Researcher: Which surface of the target, a DUF2226 domain-containing protein from Methanothermobacter, does this 93-residue minibinder cover?

The target sequence is MYMVVVFRGGPHRFHEFEEFVDDAGGLVIRKDVFSVNRGSYFLRNELRVLCVVPEAEEEKLKRTARRIKGEVERVSPGPETSEILMACLEVYDTLASTESWIEGEDLPFEGKVLERMVETELLESRKQGGSTQYRLKRD

The starting binder is HRRKRHRSKLFRAFLKRFGGVLSVIFDDDDDDLSEKSKSLINAFEEAYDEDEEFRDEFDRVMEENADKSIKSIFKLALKTLLEYLLDKLLFGN

Predicted complex (target, then binder):
């Protein structure tokens, strides 16, 4: 199960938060940068970052944000948007898993499904020592 | 009403190819698409048909990345849709 969160904070050390999101299996959707006046001619940048992260990582995500002086807020999309989000993440994860050469038996597809994916030019195949490997067809 | 006639050739080609990919990923072996496949296709269609800013952004992203792999193009399309659907959460808190 995934959750949608908004991070707010300064840009300093933000890469640590971004790395955590990536390592946790999440995705940064959008990053907005604002210039904030503080009553002087000195400007300060603020970030507002929309991301999707596994629900199980919530406490670690909050700790990571606090470490860099940021805050996270969990937000709830409507049920229809949540369904579309989950379907999108499933496709995204499948595309990522087929980027390198993988044994057909390690993919979550039956052999005839893999053959259709090759026929439709989504995947390409090769034989390696008696087994068939697959990856996304490169353009 | 001209919903389908307002769709660019780029968008139509994307939907055709994307629909084929979804049918394989979600294992749509029968005559009917899975609910996940239908939901994704419908989400793209509704966003494209209803919102001029989404149309312009989607077409721009596809044109700017036409030389990229099918994987990259689909990931960019998915991120564009997610950004559109979730944009209001940046203001709603």
């Amino acid at each position: 199960m995934y959750m949608v969160v908004v991070f707010r904070g300064g840009p300093h050390r933000f890469h640590e938060f971004e790395e955590f999101v990536d390592d946790a299996g999440g995705l940064v959707i959008r990053k907005d940068v604002f210039s904030v006046n503080r009553g002087s001619y000195f400007l300060r940048n603020e970030l507002r970052v929309l991301c999707v992260v596994p629900e199980a990582e919530e406490e670690k995500l909050k700790r990571t944000a606090r470490r860099i002086k940021g805050e996270v807020e969990r937000v709830s999309p409507g049920p229809e948007t949540s369904e579309i989000l989950m379907a999108c993440l499933e496709v995204y994860d499948t595309l990522a898993s087929t980027e390198s050469w993988i044994e057909g038996e390690d993919l979550p597809f039956e052999g005839k499904v893999l053959e259709r994916m090759v026929e439709t030019e989504l995947l390409e195949s090769r034989k390696q020592g008696g087994s068939t490997q697959y990856r996304l067809k490169r353009d | 009403h001209r919903r389908k006639r307002h769709r660019s050739k780029l968008f139509r080609a994307f939907l055709k190819r994307f629909g084929g990919v979804l049918s394989v990923i979600f294992d749509d072996d029968d005559d009917d698409l899975s609910e996940k496949s239908k939901s994704l296709i419908n989400a793209f269609e509704e966003a494209y048909d209803e919102d001029e800013e989404f149309r312009d952004e989607f077409d721009r992203v596809m044109e700017e990345n036409a030389d990229k792999s099918i994987k990259s193009i689909f990931k960019l399309a998915l991120k564009t849709l997610l950004e559109y659907l979730l944009d209001k959460l940046l203001f709603g808190n």

Modeller: It covers a largely hydrophobic helix face running from Ile84 to Leu95, with strand residues such as Ile29, Arg30 and Leu50 on one side and a patch around Met117 and Leu122 on the other. The binder's fourth helix supplies most contacts, helped by its first two. All structures and outcomes here are computed predictions of the interface, not measurements.

Researcher: The first step changes the binder's Ala43 to Pro, Leu81 to Ala and Leu90 to Met. Ala43 rests on target Ile84, Leu81 grazes Ile84 and Cys88, and Leu90 packs against Val6, Arg30, Arg48 and Leu50. What happens?

Modeller: Predicted affinity is far lower, and no reliable complex emerges. Proline may disrupt the second helix, but the three effects cannot be separated.

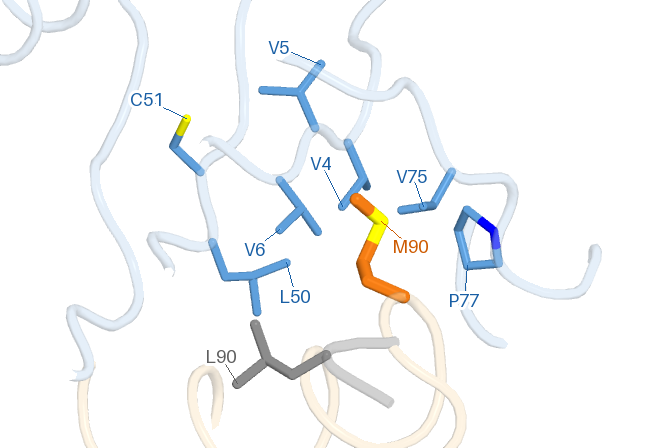
Leu90 to Met, overlaid on the earlier pose near target Val6, Leu50 and Val75, with the old side chain gray, the new one orange and target residues blue. Dashes in these pictures mark polar contacts in a single prediction; some don't hold up in repeat predictions, and the text doesn't count them.

Researcher: What about Ser69 to Phe with Lys75 to Ser? Ser69 just reaches target Asp139, while Lys75 lies against Tyr92 and Leu95.

Modeller: The pair is predicted to weaken binding greatly, leaving the pose uncertain. Serine lacks lysine's long hydrocarbon stem, which may matter, though the bulky phenylalanine could also be responsible.

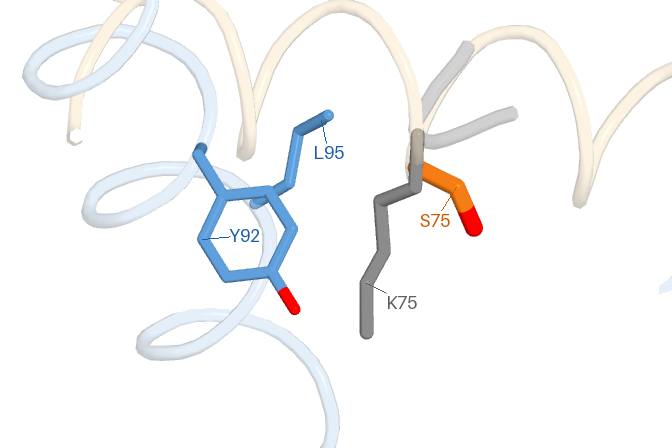
Lys75 to Ser, overlaid on the earlier pose beside target Tyr92 and Leu95.

Researcher: And Arg17 to Asp, Leu40 to Glu and Lys75 to Arg? Arg17 has no stable partner, Leu40 covers target Ala87 and Cys88, and Lys75 covers Tyr92 and Leu95.

Modeller: This scores far below the starting design, with no dependable pose. Putting glutamate's charge against a nonpolar patch is one plausible cause.

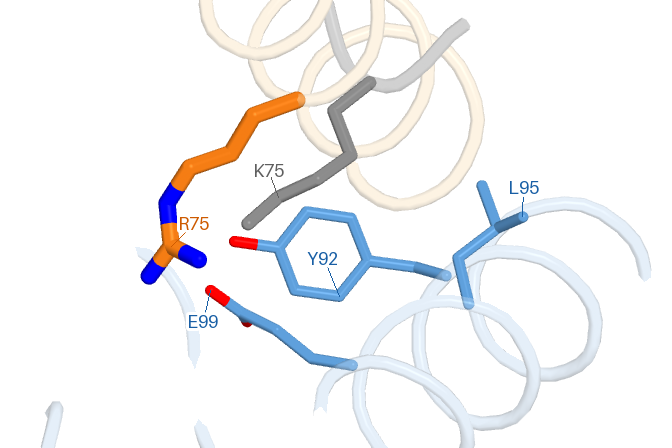
Lys75 to Arg, overlaid on the earlier pose near target Tyr92, Leu95 and Glu99.

Researcher: Leu22 brushes target Val91, and Lys36 forms a salt bridge with Glu90. How do Leu22 to Tyr and Lys36 to Val fare?

Modeller: They are predicted to impair binding severely, and the binder cannot be placed with confidence. Valine cannot make the salt bridge, and tyrosine may crowd its surroundings.

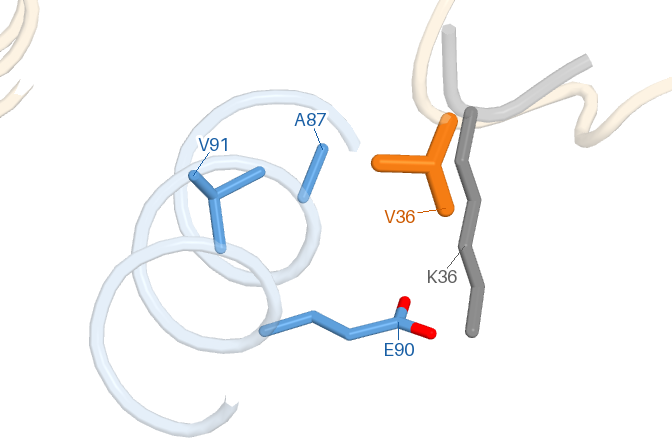
Lys36 to Val near target Ala87, Glu90 and Val91.

Researcher: Ile70 hydrogen bonds through backbone to target Asp139. What does Ile70 to Leu do?

Modeller: Predicted affinity is about the same, so the starting design remains the current lead. Leucine only skims target Glu121, and the lost hydrogen bond seems dispensable.

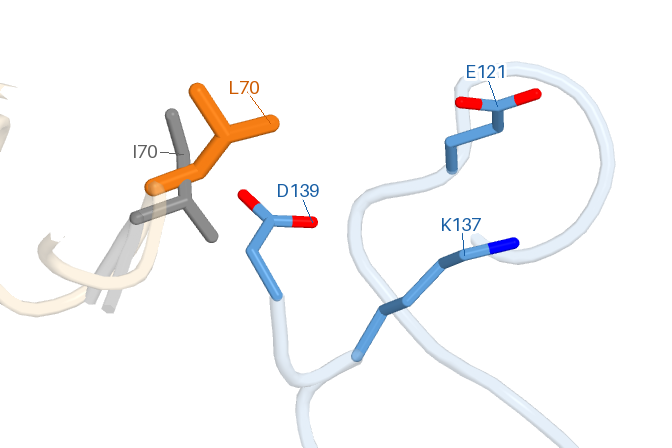
Ile70 to Leu near target Glu121, Lys137 and Asp139.

Researcher: What of Phe74 to Thr, where the ring makes only glancing contact with target Leu95?

Modeller: It is predicted to strengthen binding and becomes the current lead. Threonine packs against Leu95, as the binder's Ile25 now does too, suggesting that a smaller side chain lets the helices settle differently. The binder's Arg17 gains a hydrogen bond to target Thr120, while its Val21 and Val24 lose their contacts with Leu122 and Met117.

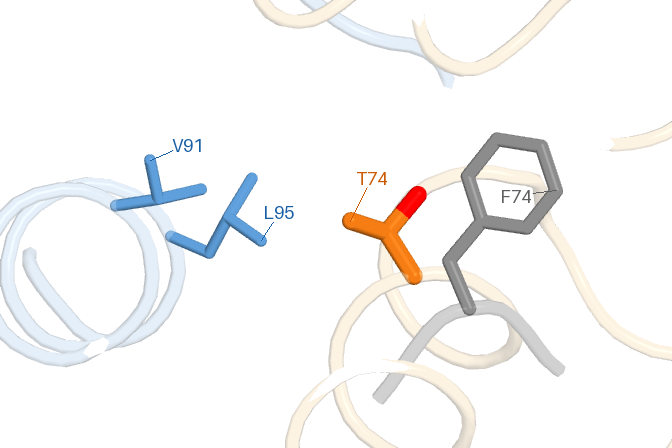
Phe74 to Thr beside target Val91 and Leu95.

Researcher: Leu89 sits on target Val75 and Pro77. How does Leu89 to Val compare?

Modeller: It scores level with the current lead and is not kept. Valine reaches both partners, so a shorter hydrophobic group apparently suffices.

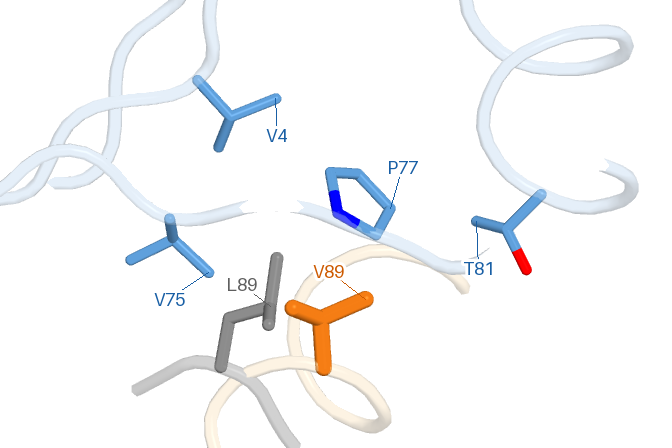
Leu89 to Val near target Val75, Pro77 and Thr81.

Researcher: Suppose Ile70 to Leu comes with Leu78 to Trp. Ile70 now touches target Leu122, and Leu78 packs against Cys88 and Val91.

Modeller: Predicted affinity is much lower, with no trustworthy pose. Leucine at 70 was tolerated in the starting design, so tryptophan is the likelier cause, perhaps too large to fit against the target helix.

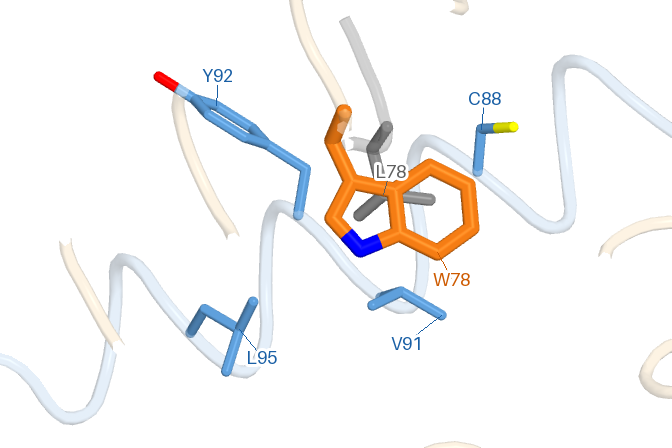
Leu78 to Trp near target Cys88, Val91, Tyr92 and Leu95.

Researcher: And Asn93 to Ala, at the binder's tip, where there is no lasting target contact?

Modeller: Predicted binding is essentially unchanged, and the current lead stands. Alanine finds no partner either.

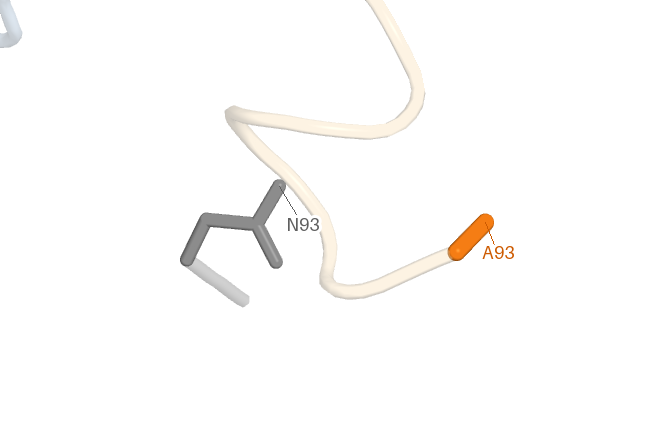
Asn93 to Ala, with the old binder overlaid on the new pose and no target residue close enough to draw.

Researcher: Glu83 makes a salt bridge with target Arg30, and Leu90 contacts Val6, Arg48 and Leu50. What follows from Glu83 to Asn with Leu90 to Phe?

Modeller: The pair scores about even with the current lead and is set aside. Asparagine gives up the bridge, and phenylalanine retains Val6 and Leu50 but not Arg48. This edge seems forgiving, unless the effects cancel.

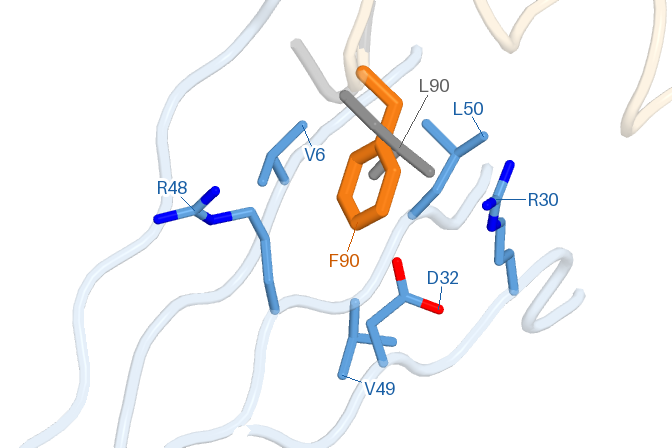
Leu90 to Phe near target Val6, Arg48 and Leu50.

Researcher: Take Val24 to Phe, Ile25 to Val and Ser72 to Thr. Val24 touches target Phe109, Ile25 touches Thr94 and Leu95, and Ser72 hydrogen bonds to Asp139.

Modeller: Together they are predicted to improve binding, and all three enter the current lead. Phe24 reaches target Thr98, Leu107, Phe109, Met117, Leu123 and Leu136. Val25 sits on Val91 and Thr94, and Thr72 preserves the hydrogen bond. Filling a hydrophobic pocket with the ring is an attractive explanation, though this step does not isolate it.

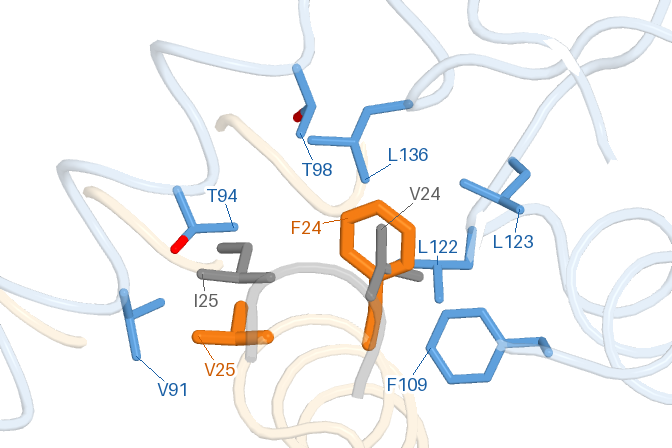
Val24 to Phe and Ile25 to Val among target Val91, Thr94, Phe109, Leu123 and Leu136.

Researcher: Leu82 nestles against target Ile29, Leu85 and Cys88. Does Leu82 to Ile matter?

Modeller: Predicted affinity is higher, making this the current lead. Isoleucine has the same partners, so its own contacts do not explain the gain. Its shape may adjust the helix's seating, since the binder's Leu86 now reaches target Val4 and its Glu83 bridges to Arg30.

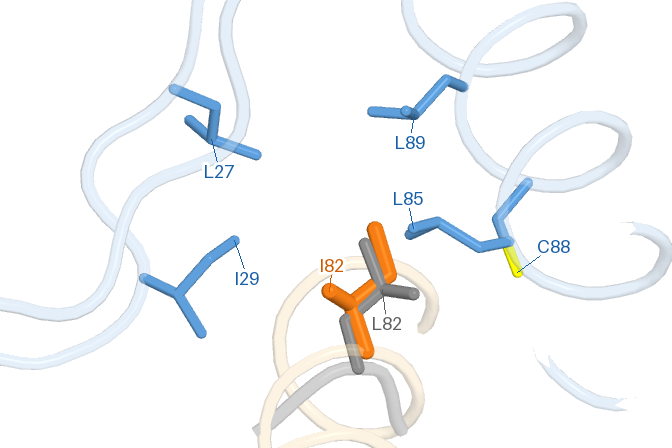
Leu82 to Ile near target Ile29, Leu85 and Cys88.

Researcher: What about Val21 to Lys with Phe24 to Leu? Val21 touches target Leu95, and Phe24 lies among Phe109, Met117, Leu122, Leu123 and Leu136.

Modeller: That is predicted to weaken binding sharply. Lys21 hydrogen bonds to the backbone of target Thr120, and Leu24 shifts to Arg116, Met117 and Thr120. Both leave hydrophobic partners behind, which probably costs more than the new bond returns.

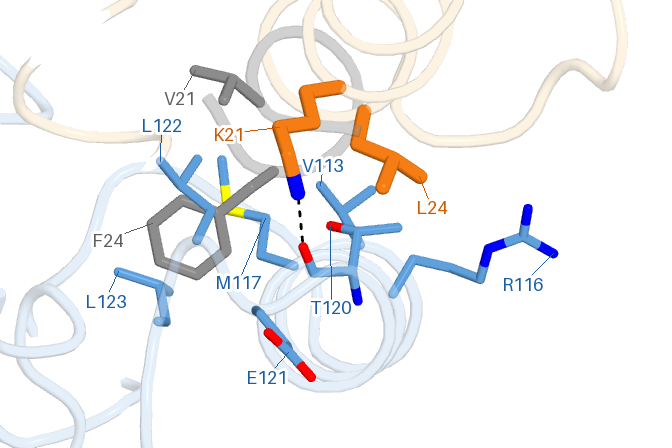
Phe24 to Leu and Val21 to Lys near target Arg116, Met117, Thr120 and Leu122.

Researcher: Consider Lys36 to Arg, Leu78 to Tyr and Leu89 to Phe. Lys36 contacts target Ala87 and Glu90, Leu78 covers Cys88, Val91 and Tyr92, and Leu89 covers Val75 and Pro77.

Modeller: The variant scores far below the current lead. Arg36 and Tyr78 keep their partners, Phe89 trades Val75 for Ser76, and the binder's Phe24 loses target Met117 and Leu122. Extra bulk at 78 may displace the binder, consistent with the tryptophan result, but neither ring was tried alone.

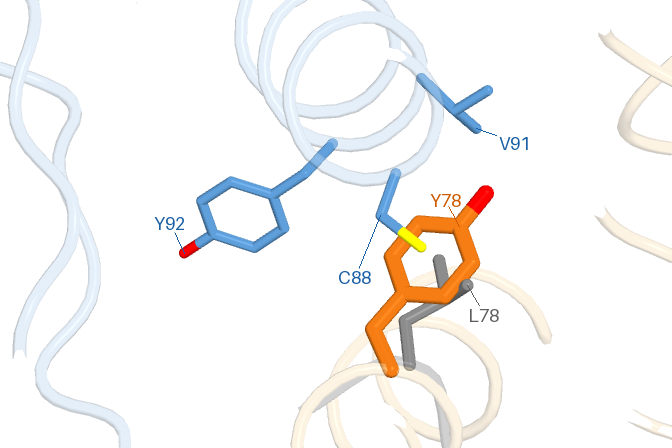
Leu78 to Tyr against target Cys88, Val91 and Tyr92.

Researcher: Lys71 packs against target Leu95 and Leu136 and hydrogen bonds to the Leu95 backbone. How does Lys71 to Arg do?

Modeller: Predicted affinity hardly moves, so lysine stays. Arginine keeps those contacts and adds a salt bridge to target Glu99, but it also approaches the positive Arg138, and the binder's Glu83 loses its bridge. These changes may offset one another.

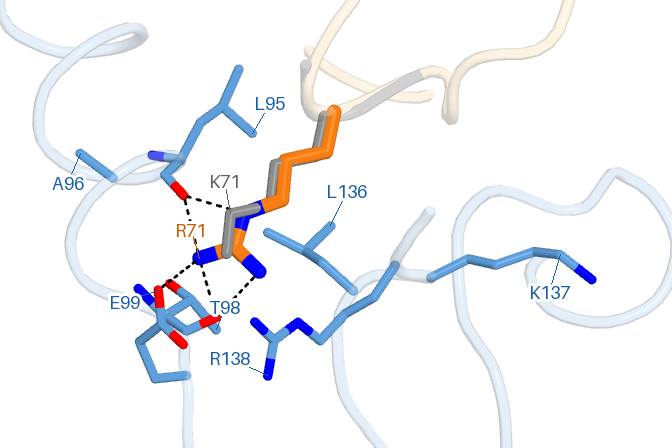
Lys71 to Arg near target Leu95, Glu99, Leu136 and Arg138.

Researcher: And Lys75 to Arg with Ile82 to Thr? Lys75 rests on target Tyr92 and Leu95, and Ile82 on Ile29, Leu85 and Cys88.

Modeller: They are predicted to impair binding heavily. Arg75 keeps its packing and adds a hydrogen bond to Tyr92, whereas Thr82 scarcely reaches its partners. A smaller, polar residue probably underfills that hydrophobic site, although arginine at 75 appeared in an earlier large drop and cannot be cleared.

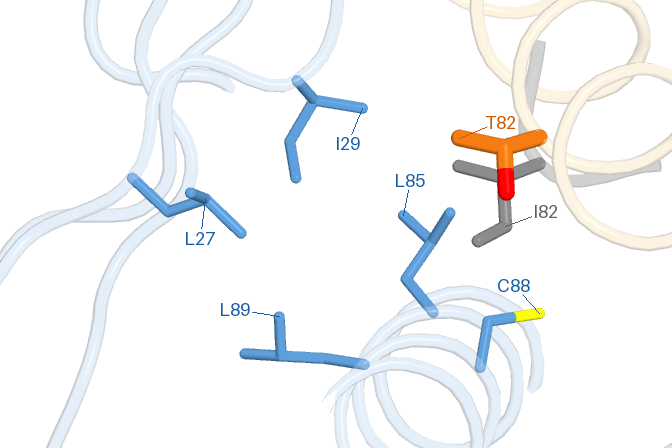
Ile82 to Thr near target Ile29, Leu85 and Cys88.

Researcher: What if that same lysine, on target Tyr92 and Leu95, changes alone, Lys75 to Ile?

Modeller: The score matches the current lead, which is retained. Isoleucine covers both residues, suggesting that nonpolar contact matters more here than charge.

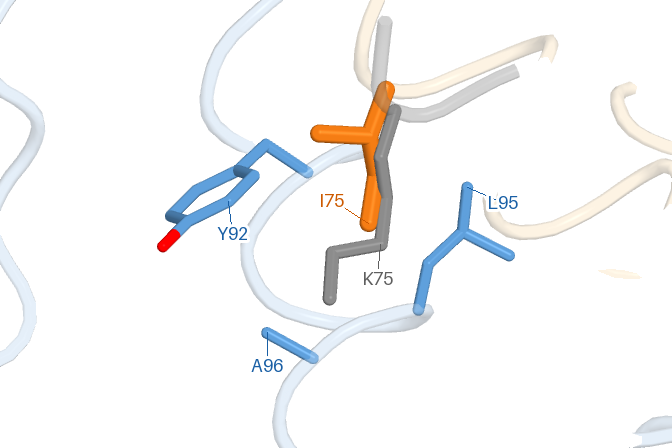
Lys75 to Ile beside target Tyr92, Leu95 and Ala96.

Researcher: How about Gly20 to Val with Lys71 to Arg? Gly20 is just within reach of target Met117 and Leu122, and Lys71 contacts Leu95 and Leu136.

Modeller: This scores above the current lead, and both substitutions are kept. Val20 packs against Met117, and the binder's Val21 regains Leu122. Arg71 bridges to target Glu99 and hydrogen bonds to the backbones of Leu95 and Ser97. Arginine alone was neutral, so the gain probably comes from valine's added hydrophobic contact or from the combination.

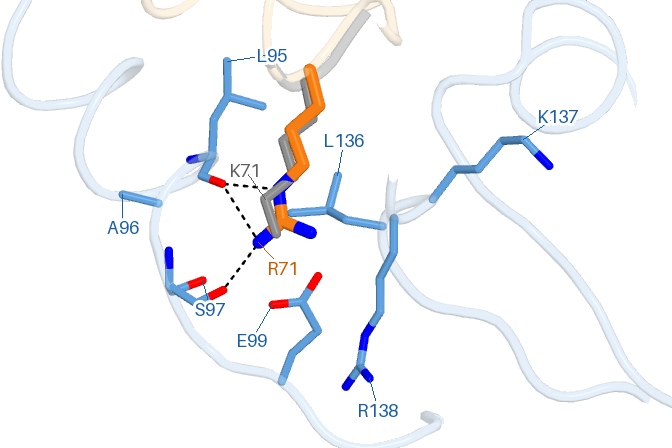
Lys71 to Arg near target Leu95, Ser97, Glu99 and Leu136.

Researcher: Which design is best overall?

Modeller: That one, with a confidently modelled interface and predicted affinity far higher than at the start. It carries Gly20 to Val, Val24 to Phe, Ile25 to Val, Lys71 to Arg, Ser72 to Thr, Phe74 to Thr and Leu82 to Ile.

Its sequence is HRRKRHRSKLFRAFLKRFGVVLSFVFDDDDDDLSEKSKSLINAFEEAYDEDEEFRDEFDRVMEENADKSIRTITKLALKTLIEYLLDKLLFGN

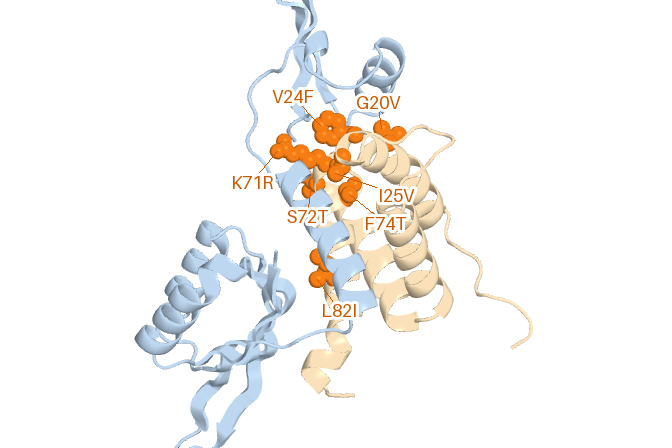
The whole final complex, with the target pale blue, the binder pale orange and side chains that differ from the start as orange spheres.

Researcher: So what does this target want from a binder?

Modeller: The predictions favor closely fitted hydrophobic side chains. On the binder's fourth helix, that means a compact threonine at 74 against target Leu95, leucine at 78 over Cys88 and Val91, and isoleucine at 82 between Ile29 and Leu85. Position 75 accepts lysine or isoleucine, and Leu86, Leu89 and Leu90 extend the packing toward the target's strands. On the first helix, they favor phenylalanine at 24 in the pocket lined by target Phe109, Met117 and Leu123, flanked by valines at 20, 21 and 25.

Salt bridges border this core, joining binder Lys36 to target Glu90 and binder Arg71 to target Glu99, but adding one does not by itself ensure higher predicted affinity. The predictions argue against large rings at binder position 78, threonine at 82, charges at 21 or 40, a smaller residue at 24 and proline in the second helix. Each of those warnings comes from combined substitutions, so it remains an inference.